# Reading the interface between a minibinder and a plant prolyl isomerase

The target is a peptidyl-prolyl cis-trans isomerase from a flowering plant (Mesangiospermae), or possibly one domain of it. The site spans helix, strand and loop, and mixes hydrophobic side chains with charged ones.

Target sequence: MASAISAGPTPPSATASSVEWHQRPPNPKNPVVFFDVTIGSIPAGRIKMELFADIVPKTAENFRQLCTGEYRKTQQPQGYKGCQFHRVIKDFMIQGGDFLKGDGSGCISIYGTKFDDENFIAKHTGPGLLSMANSGANSNGSQFFLTCAKCEWLDNKHVVFGRVLGDGLLVLRKIENVATGPNNRPKLACVISECGEM

Starting minibinder, 87 residues: MSEEVESLYRIFFRLSPDYRVAFLKHKALEIVRESENDAEGIRKVRELFGKLRNVYKKEGKEKKAKKVEEFLKELVEVVREDRRRRQ

Predicted structure:
């Protein structure tokens, strides 16, 4: 008698939870941004990234404006150009985006100091996913990380909002493998020498 | 130390305490799901996480070693719960 009763009044949105987000087919309406990266002042290549504006438009727009420099404070452009990947943990992730402090202690977004977790539809299913760094629930700023592997333990705690396209994974692997010192900071600076929207 | 143990050690050491149990759970389930059966998977997890625990003990990191040890006591139930949810 009970087998058919488990169905709810509306079907769950299971499609998002079954997606391999790191291999999601591109949505041509989503923005594409890039980083040109240097390691020890030597060009390492370009990382192109699709931003999932279709599922997390607010989070995607924050990152997009910090790539283009459209966000301005006291009429000065603010964003990722010149910023470093300040924390790198091999087999896990590379973290950057602290253009305010450069060491992971800064928190600022285009919406103010912090903004809420928009949703957790996208999961950390593999390498090459963009996800928001934070200091707990609803504390998103400018800091982000790029996954180097599946990171399921971060699901529902960090907002995934984009992914690396094409050969950008090779550049990510170069950064991932840099020797690091205290606090997992690269010994050779990994700098976003240029960034923008494609 | 094997490459697998080294990878787990590196990540687990750097995680905040709030993520450590979830990390162990997800890594254990990954191994079990990739194994031919649950018993084989549990054996692999016990061997690998046992080596991890022993490395932390040797280095005097007793809290981390204890966390791994406590997870191993719960491993069978974690695997059974995962199997129930996937069925």
């Amino acid at each position: 008698m009970a087998s058919a009763i488990s169905a709810g009044p509306t079907p769950p949105s299971a499609t998002a939870s079954s997606v391999e987000w790191h291999q999601r087919p591109p949505n041509p309406k989503n923005p594409v941004v890039f980083f040109d990266v240097t390691i020890g002042s030597i060009p390492a290549g370009r990382i192109k990234m699709e931003l999932f504006a279709d599922i997390v438009p607010k989070t995607a727009e924050n990152f997009r404006q910090l790539c283009t420099g459209e966000y301005r404070k006291t009429q000065q452009p603010q964003g990722y150009k010149g910023c470093q990947f300040h924390r790198v943990i091999k087999d896990f992730m590379i973290q950057g985006g602290d253009f305010l402090k450069g060491d992971g202690s800064g928190c600022i977004s285009i919406y103010g100091t912090k903004f809420d977790d928009e949703n957790f539809i996208a999961k950390h299913t593999g390498p090459g996913l963009l996800s928001m760094a934070n200091s707990g629930a609803n504390s998103n700023g400018s800091q982000f990380f790029l996954t180097c592997a599946k990171c399921e333990w971060l699901d529902n705690k960090h907002v995934v909002f984009g992914r690396v396209l094409g050969d950008g994974l090779l550049v990510l692997r170069k950064i991932e493998n840099v020797a690091t010192g205290p606090n997992n900071r690269p010994k050779l600076a990994c700098v976003i020498s240029e960034c923008g929207e494609m | 130390m094997s490459e697998e143990v080294e990878s787990l050690y590196r990540i687990f050491f750097r995680l905040s305490p709030d993520y450590r149990v979830a990390f162990l759970k997800h890594k254990a389930l990954e191994i079990v799901r990739e194994s031919e059966n649950d018993a084989e998977g549990i054996r692999k997890v016990r061997e690998l996480f046992g080596k991890l625990r022993n490395v932390y003990k040797k280095e005097g990191k007793e809290k981390k070693a204890k966390k791994v040890e406590e997870f191993l006591k719960e491993l069978v139930e974690v695997v059974r719960e995962d199997r129930r949810r996937r069925q």

The binder's first helix presents Ser7, Arg10, Ile11 and Arg14 to the target's Ile89, Lys90, Asp91, Phe92 and Asn184. Leu15 follows in a loop. The binder's second helix sets Tyr19, Ala22, Phe23, His26 and Lys27 against the target's stretch from Glu152 to His158.

Each step alters the incumbent, the best design so far. All structures and outcomes here are computed, not measured, and may be mistaken.

## L15S and F23Y

After L15S and F23Y, how well does the binder bind? It is predicted to bind far less well. In the incumbent, Leu15 rests against the target's Phe92 and Trp153, and Phe23 meets the same tryptophan. Serine removes hydrophobic surface, while tyrosine adds a hydroxyl that needs room and a partner. The variant has no reliable pose, and either substitution could be responsible.

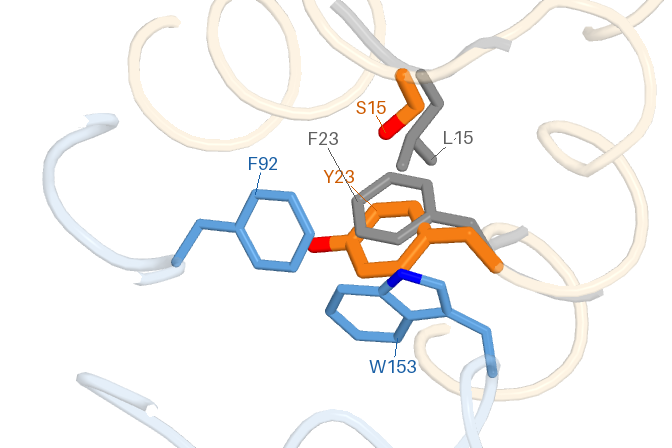
L15S and F23Y laid onto the incumbent's pose, with old side chains gray, new ones orange and the target's Phe92 and Trp153 blue. Throughout, dashed lines are the polar contacts of just the one model drawn; the text goes by what most predictions agree on, which may be fewer bonds.

## H26D

Does the H26D variant bind more tightly than the incumbent? No, its predicted binding is far weaker. The binder's His26 hydrogen-bonds to the target's Glu152 and lies against both it and Trp153. Aspartate's placement is uncertain, but a negative charge beside Glu152 would plausibly be repelled.

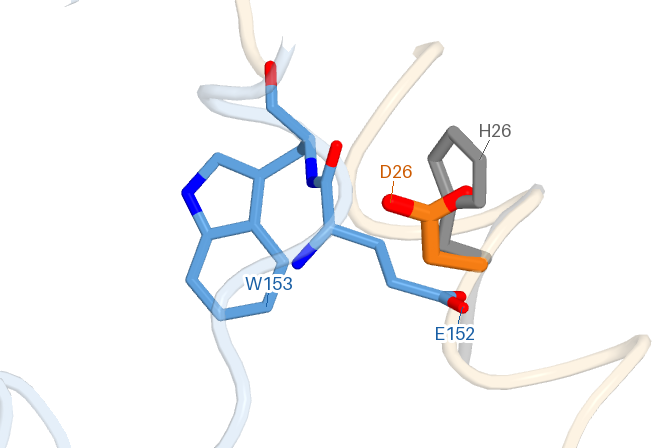
H26D laid onto the incumbent's pose, beside the target's Glu152 and Trp153.

## Y19R

Should we expect Y19R to leave binding intact? No, the predicted change is for the worse. The binder's Tyr19 nestles against the target's Leu154 and Lys157 and hydrogen-bonds to His158. No dependable complex emerges with arginine, which lacks the ring and may bring positive charge too near Lys157.

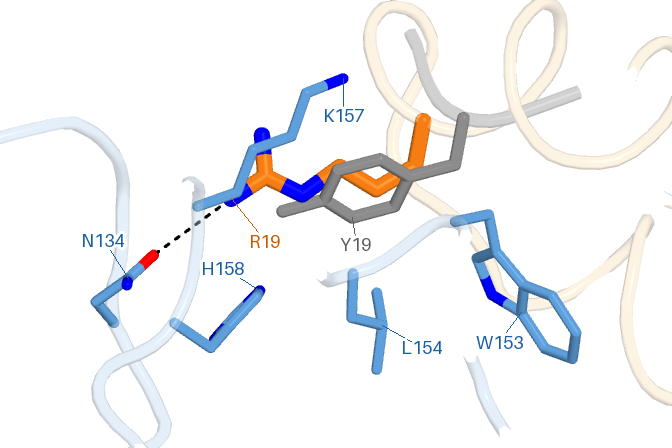
Y19R among the target's Leu154, Lys157 and His158.

## Y19E and A22W

How does the binder fare after Y19E and A22W? It is predicted to bind less well than before. Glutamate gives up Tyr19's ring, and tryptophan adds bulk where the binder's small Ala22 meets the target's Trp153. Lost packing and crowding are both plausible, but the pose is unresolved and their effects cannot be separated.

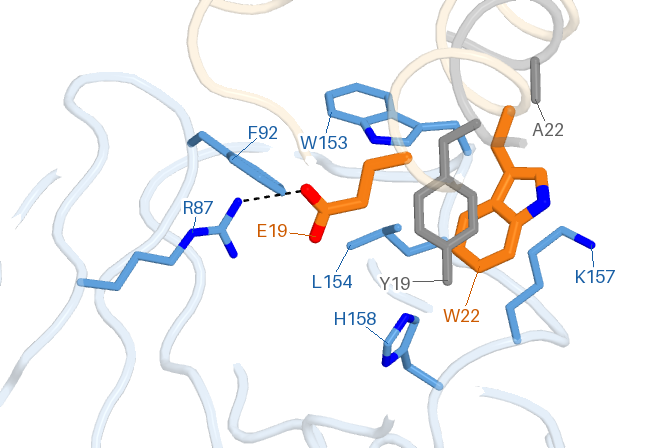
Y19E and A22W near the target's Trp153, Leu154, Lys157 and His158.

## R14Q and F23V

Do R14Q and F23V tighten binding? No, the modelled binding is much weaker. The binder's Arg14 lies along the target's Ile89 and Asn184, hydrogen-bonding to the latter, while Phe23 contacts the target's Trp153. Both replacements are shorter and may not reach these partners, though there is no trustworthy pose to check.

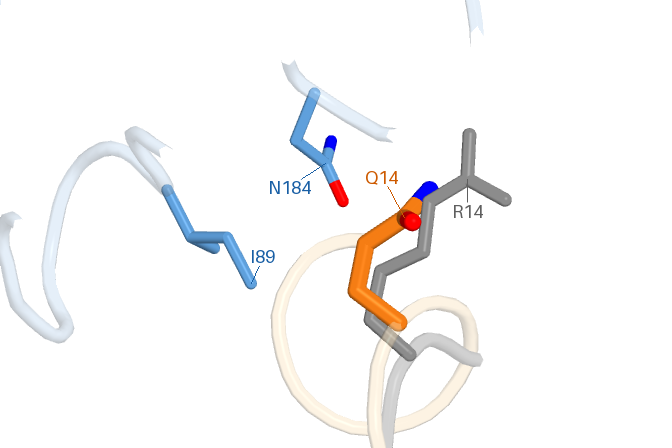
R14Q beside the target's Ile89 and Asn184.

## I11Y

Will I11Y preserve binding or change it? The prediction is a large change for the worse. Ile11, on the binder's first helix, fits against the target's Asp91 and Phe92. The variant cannot be placed with confidence; tyrosine may simply be too long for that space.

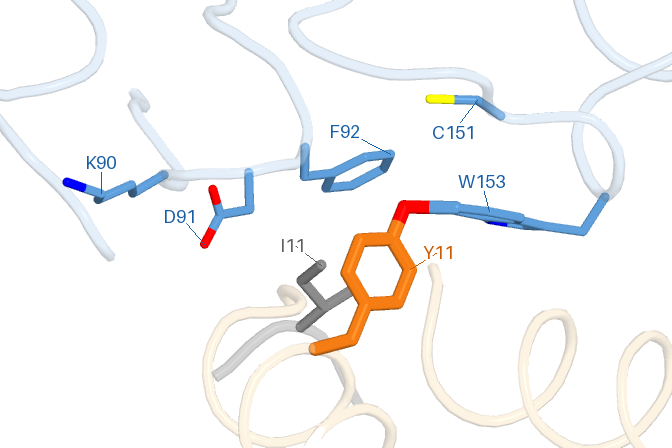
I11Y near the target's Asp91, Phe92 and Trp153.

## E30L

With E30L, how well does the binder hold on? Less well than before, according to the prediction. Glu30, on the binder's second helix, only grazes the target's Lys150. Opposite charges attract even without close packing, so leucine may forfeit a useful pull, although its own contacts are unknown.

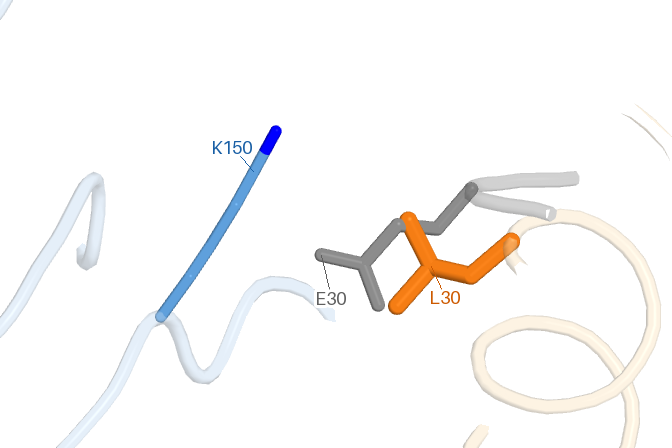
E30L beside the target's Lys150.

## Y19Q and H26D

Is binding tighter with Y19Q and H26D? No, it is computed to be far weaker, with no settled pose. The binder loses its ring against the target's Leu154 and again sets an acid near Glu152. H26D alone already produces a large loss, so this step says little about glutamine.

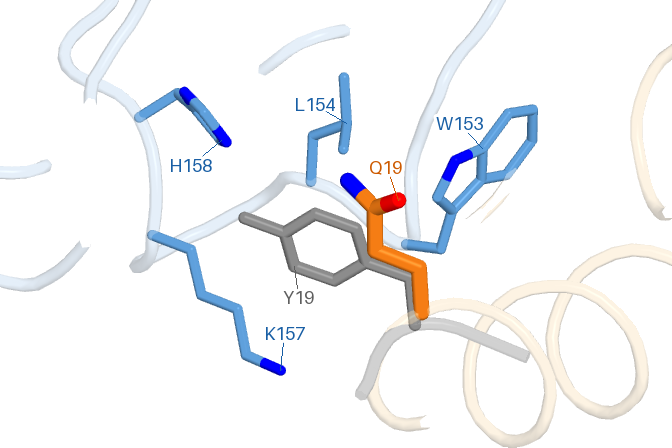
Y19Q laid onto the incumbent's pose, near the target's Leu154, Lys157 and His158.

## S7R and H26D

Should S7R with H26D leave binding as it is? No, it is expected to weaken. The binder's Ser7 hydrogen-bonds to the target's Asp91, an acid that arginine could pair with. The loss is milder than for H26D alone, suggesting partial compensation, but no reliable structure shows how.

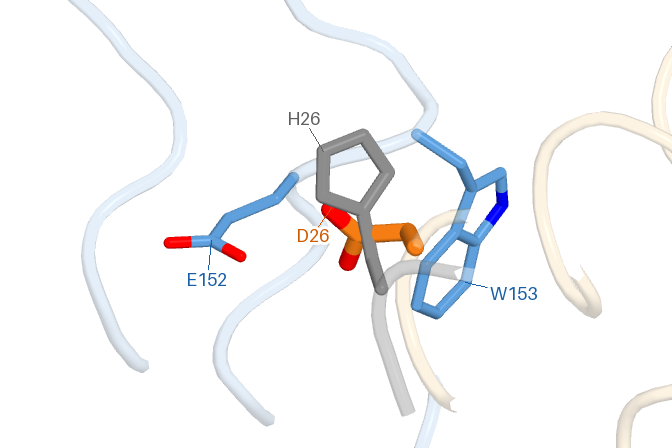
H26D beside the target's Glu152 and Trp153.

## S7R

After S7R alone, how well does the binder bind? It is expected to bind about as well as before. Arginine replaces serine's hydrogen bond to the target's Asp91 with packing and a salt bridge. The cost of ordering and desolvating a long, charged side chain may cancel the gain. The starting design remains the incumbent.

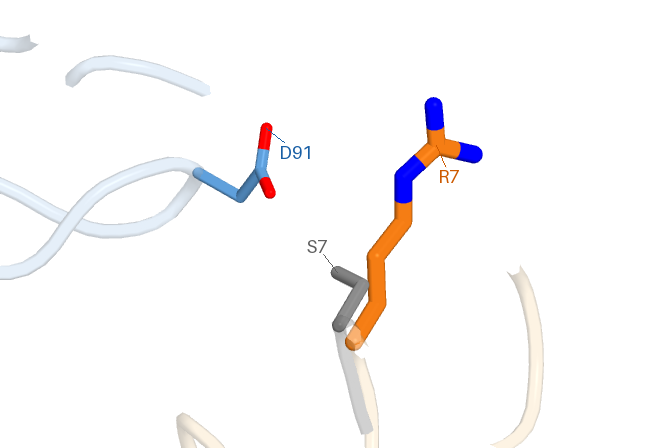
S7R beside the target's Asp91.

## H26S

Does the H26S variant bind more tightly than the incumbent? Yes, according to the prediction, and H26S is carried forward. Histidine's hydrogen bond and packing give way to glancing contact with the target's Glu152 and Trp153, so the contacts do not explain the gain. Perhaps a small, neutral residue relieves crowding without bringing aspartate's charge.

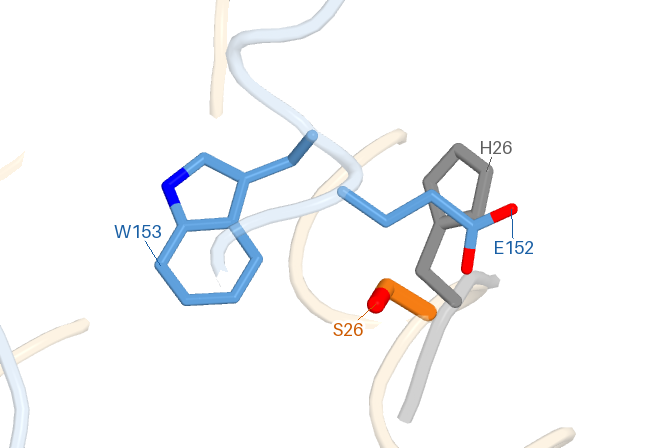
H26S beside the target's Glu152 and Trp153.

## Y19Q

Would adding Y19Q leave binding intact? No, predicted binding falls, and the incumbent keeps Tyr19. Glutamine retains the hydrogen bond to the target's His158 but loses the packing against Leu154 and Lys157. Elsewhere, the binder's Leu15 gains contact with the target's Trp153, while its Ile11 and Arg14 lose packing against the target's Asp91 and Asn184, respectively. The hydrogen bond alone seems unable to replace the ring.

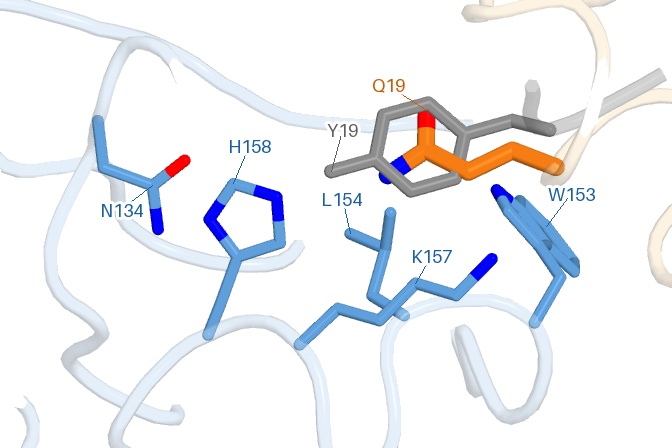
Y19Q among the target's Leu154, Lys157 and His158.

## F13S

How well does the binder bind after F13S? Its modelled binding improves, and F13S joins H26S in the incumbent. Position 13 lies on the binder's first helix, where neither phenylalanine nor serine keeps up any contact with the target. The interface offers no explanation, and the effect may be indirect.

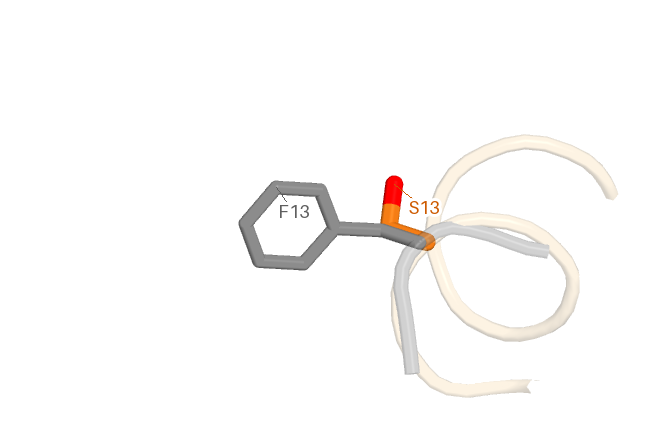
F13S, with no target residue close enough to be drawn.

## F23I

Does F23I give a tighter binder? No, it is predicted to bind far less tightly, and its pose is undetermined. The binder's Phe23 presses against the target's Trp153. Isoleucine is also hydrophobic, but branched and shorter, which suggests that this contact depends on the reach or flat face of the ring.

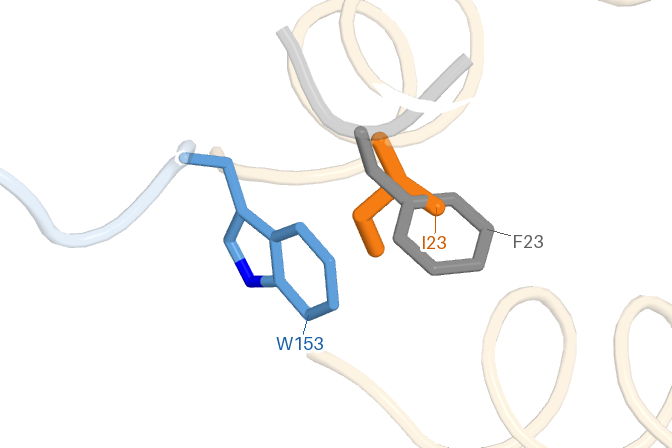
F23I beside the target's Trp153.

## R14S and R33H

Should we expect R14S and R33H to change binding? Yes, the predicted change is for the better, and both are kept. The binder's Ser14 gives up arginine's contacts with the target's Asn184, but still touches Ile89 and hydrogen-bonds through its backbone to the target's Arg87. Nearby, the binder's Arg10 trades packing against Ile89 for a hydrogen bond to the backbone of the target's Lys90.

On the binder's second helix, Arg33 sits near the target's similarly charged Lys150, whereas His33 makes no lasting contact. Reduced repulsion would agree with the result of E30L, but neither substitution is tested alone.

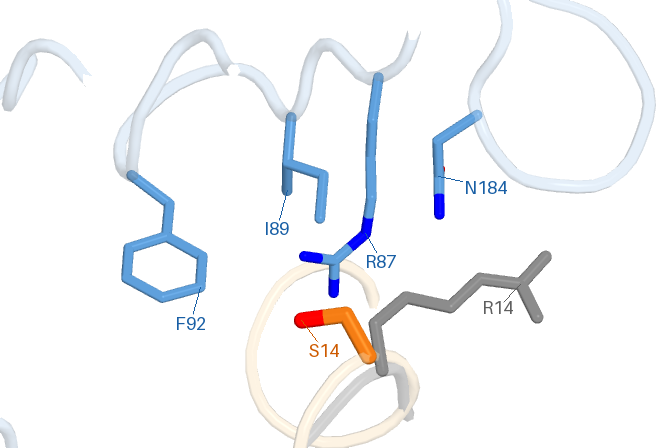
R14S near the target's Arg87, Ile89 and Asn184.

## What this target wants

The best design carries F13S, R14S, H26S and R33H, and is predicted to bind far better than the start, with a confidently modelled interface.

Final sequence: MSEEVESLYRIFSSLSPDYRVAFLKSKALEIVHESENDAEGIRKVRELFGKLRNVYKKEGKEKKAKKVEEFLKELVEVVREDRRRRQ

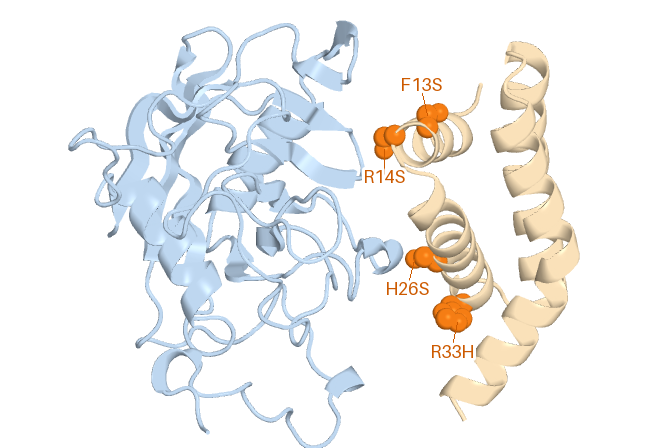
The final complex, with the target pale blue, the binder pale orange and the side chains changed by F13S, R14S, H26S and R33H as orange spheres.

The predictions favor close packing around the target's Trp153, supplied by the binder's Ile11, Leu15, Ala22, Phe23 and Lys27, with Ile11 and Leu15 also covering the target's Phe92. Shape appears to matter: isoleucine is preferred to tyrosine at position 11, and phenylalanine to isoleucine at 23. Position 19 favors tyrosine, which combines ring packing with a hydrogen bond to the target's His158. The case for Leu15 and Ala22 is less certain, since they change only alongside other residues.

Around this patch, the favored binder meets the target's Asp91 with Arg10 and either serine or arginine at position 7. It has a small, neutral serine at 26, which in the final model hydrogen-bonds to the target's Glu152. Ser13 is favored for unclear reasons, and Ser14 and His33 as a pair. The predictions argue against aspartate at 26, against leucine in place of Glu30 and, more tentatively, against positive charge near the target's Lys150.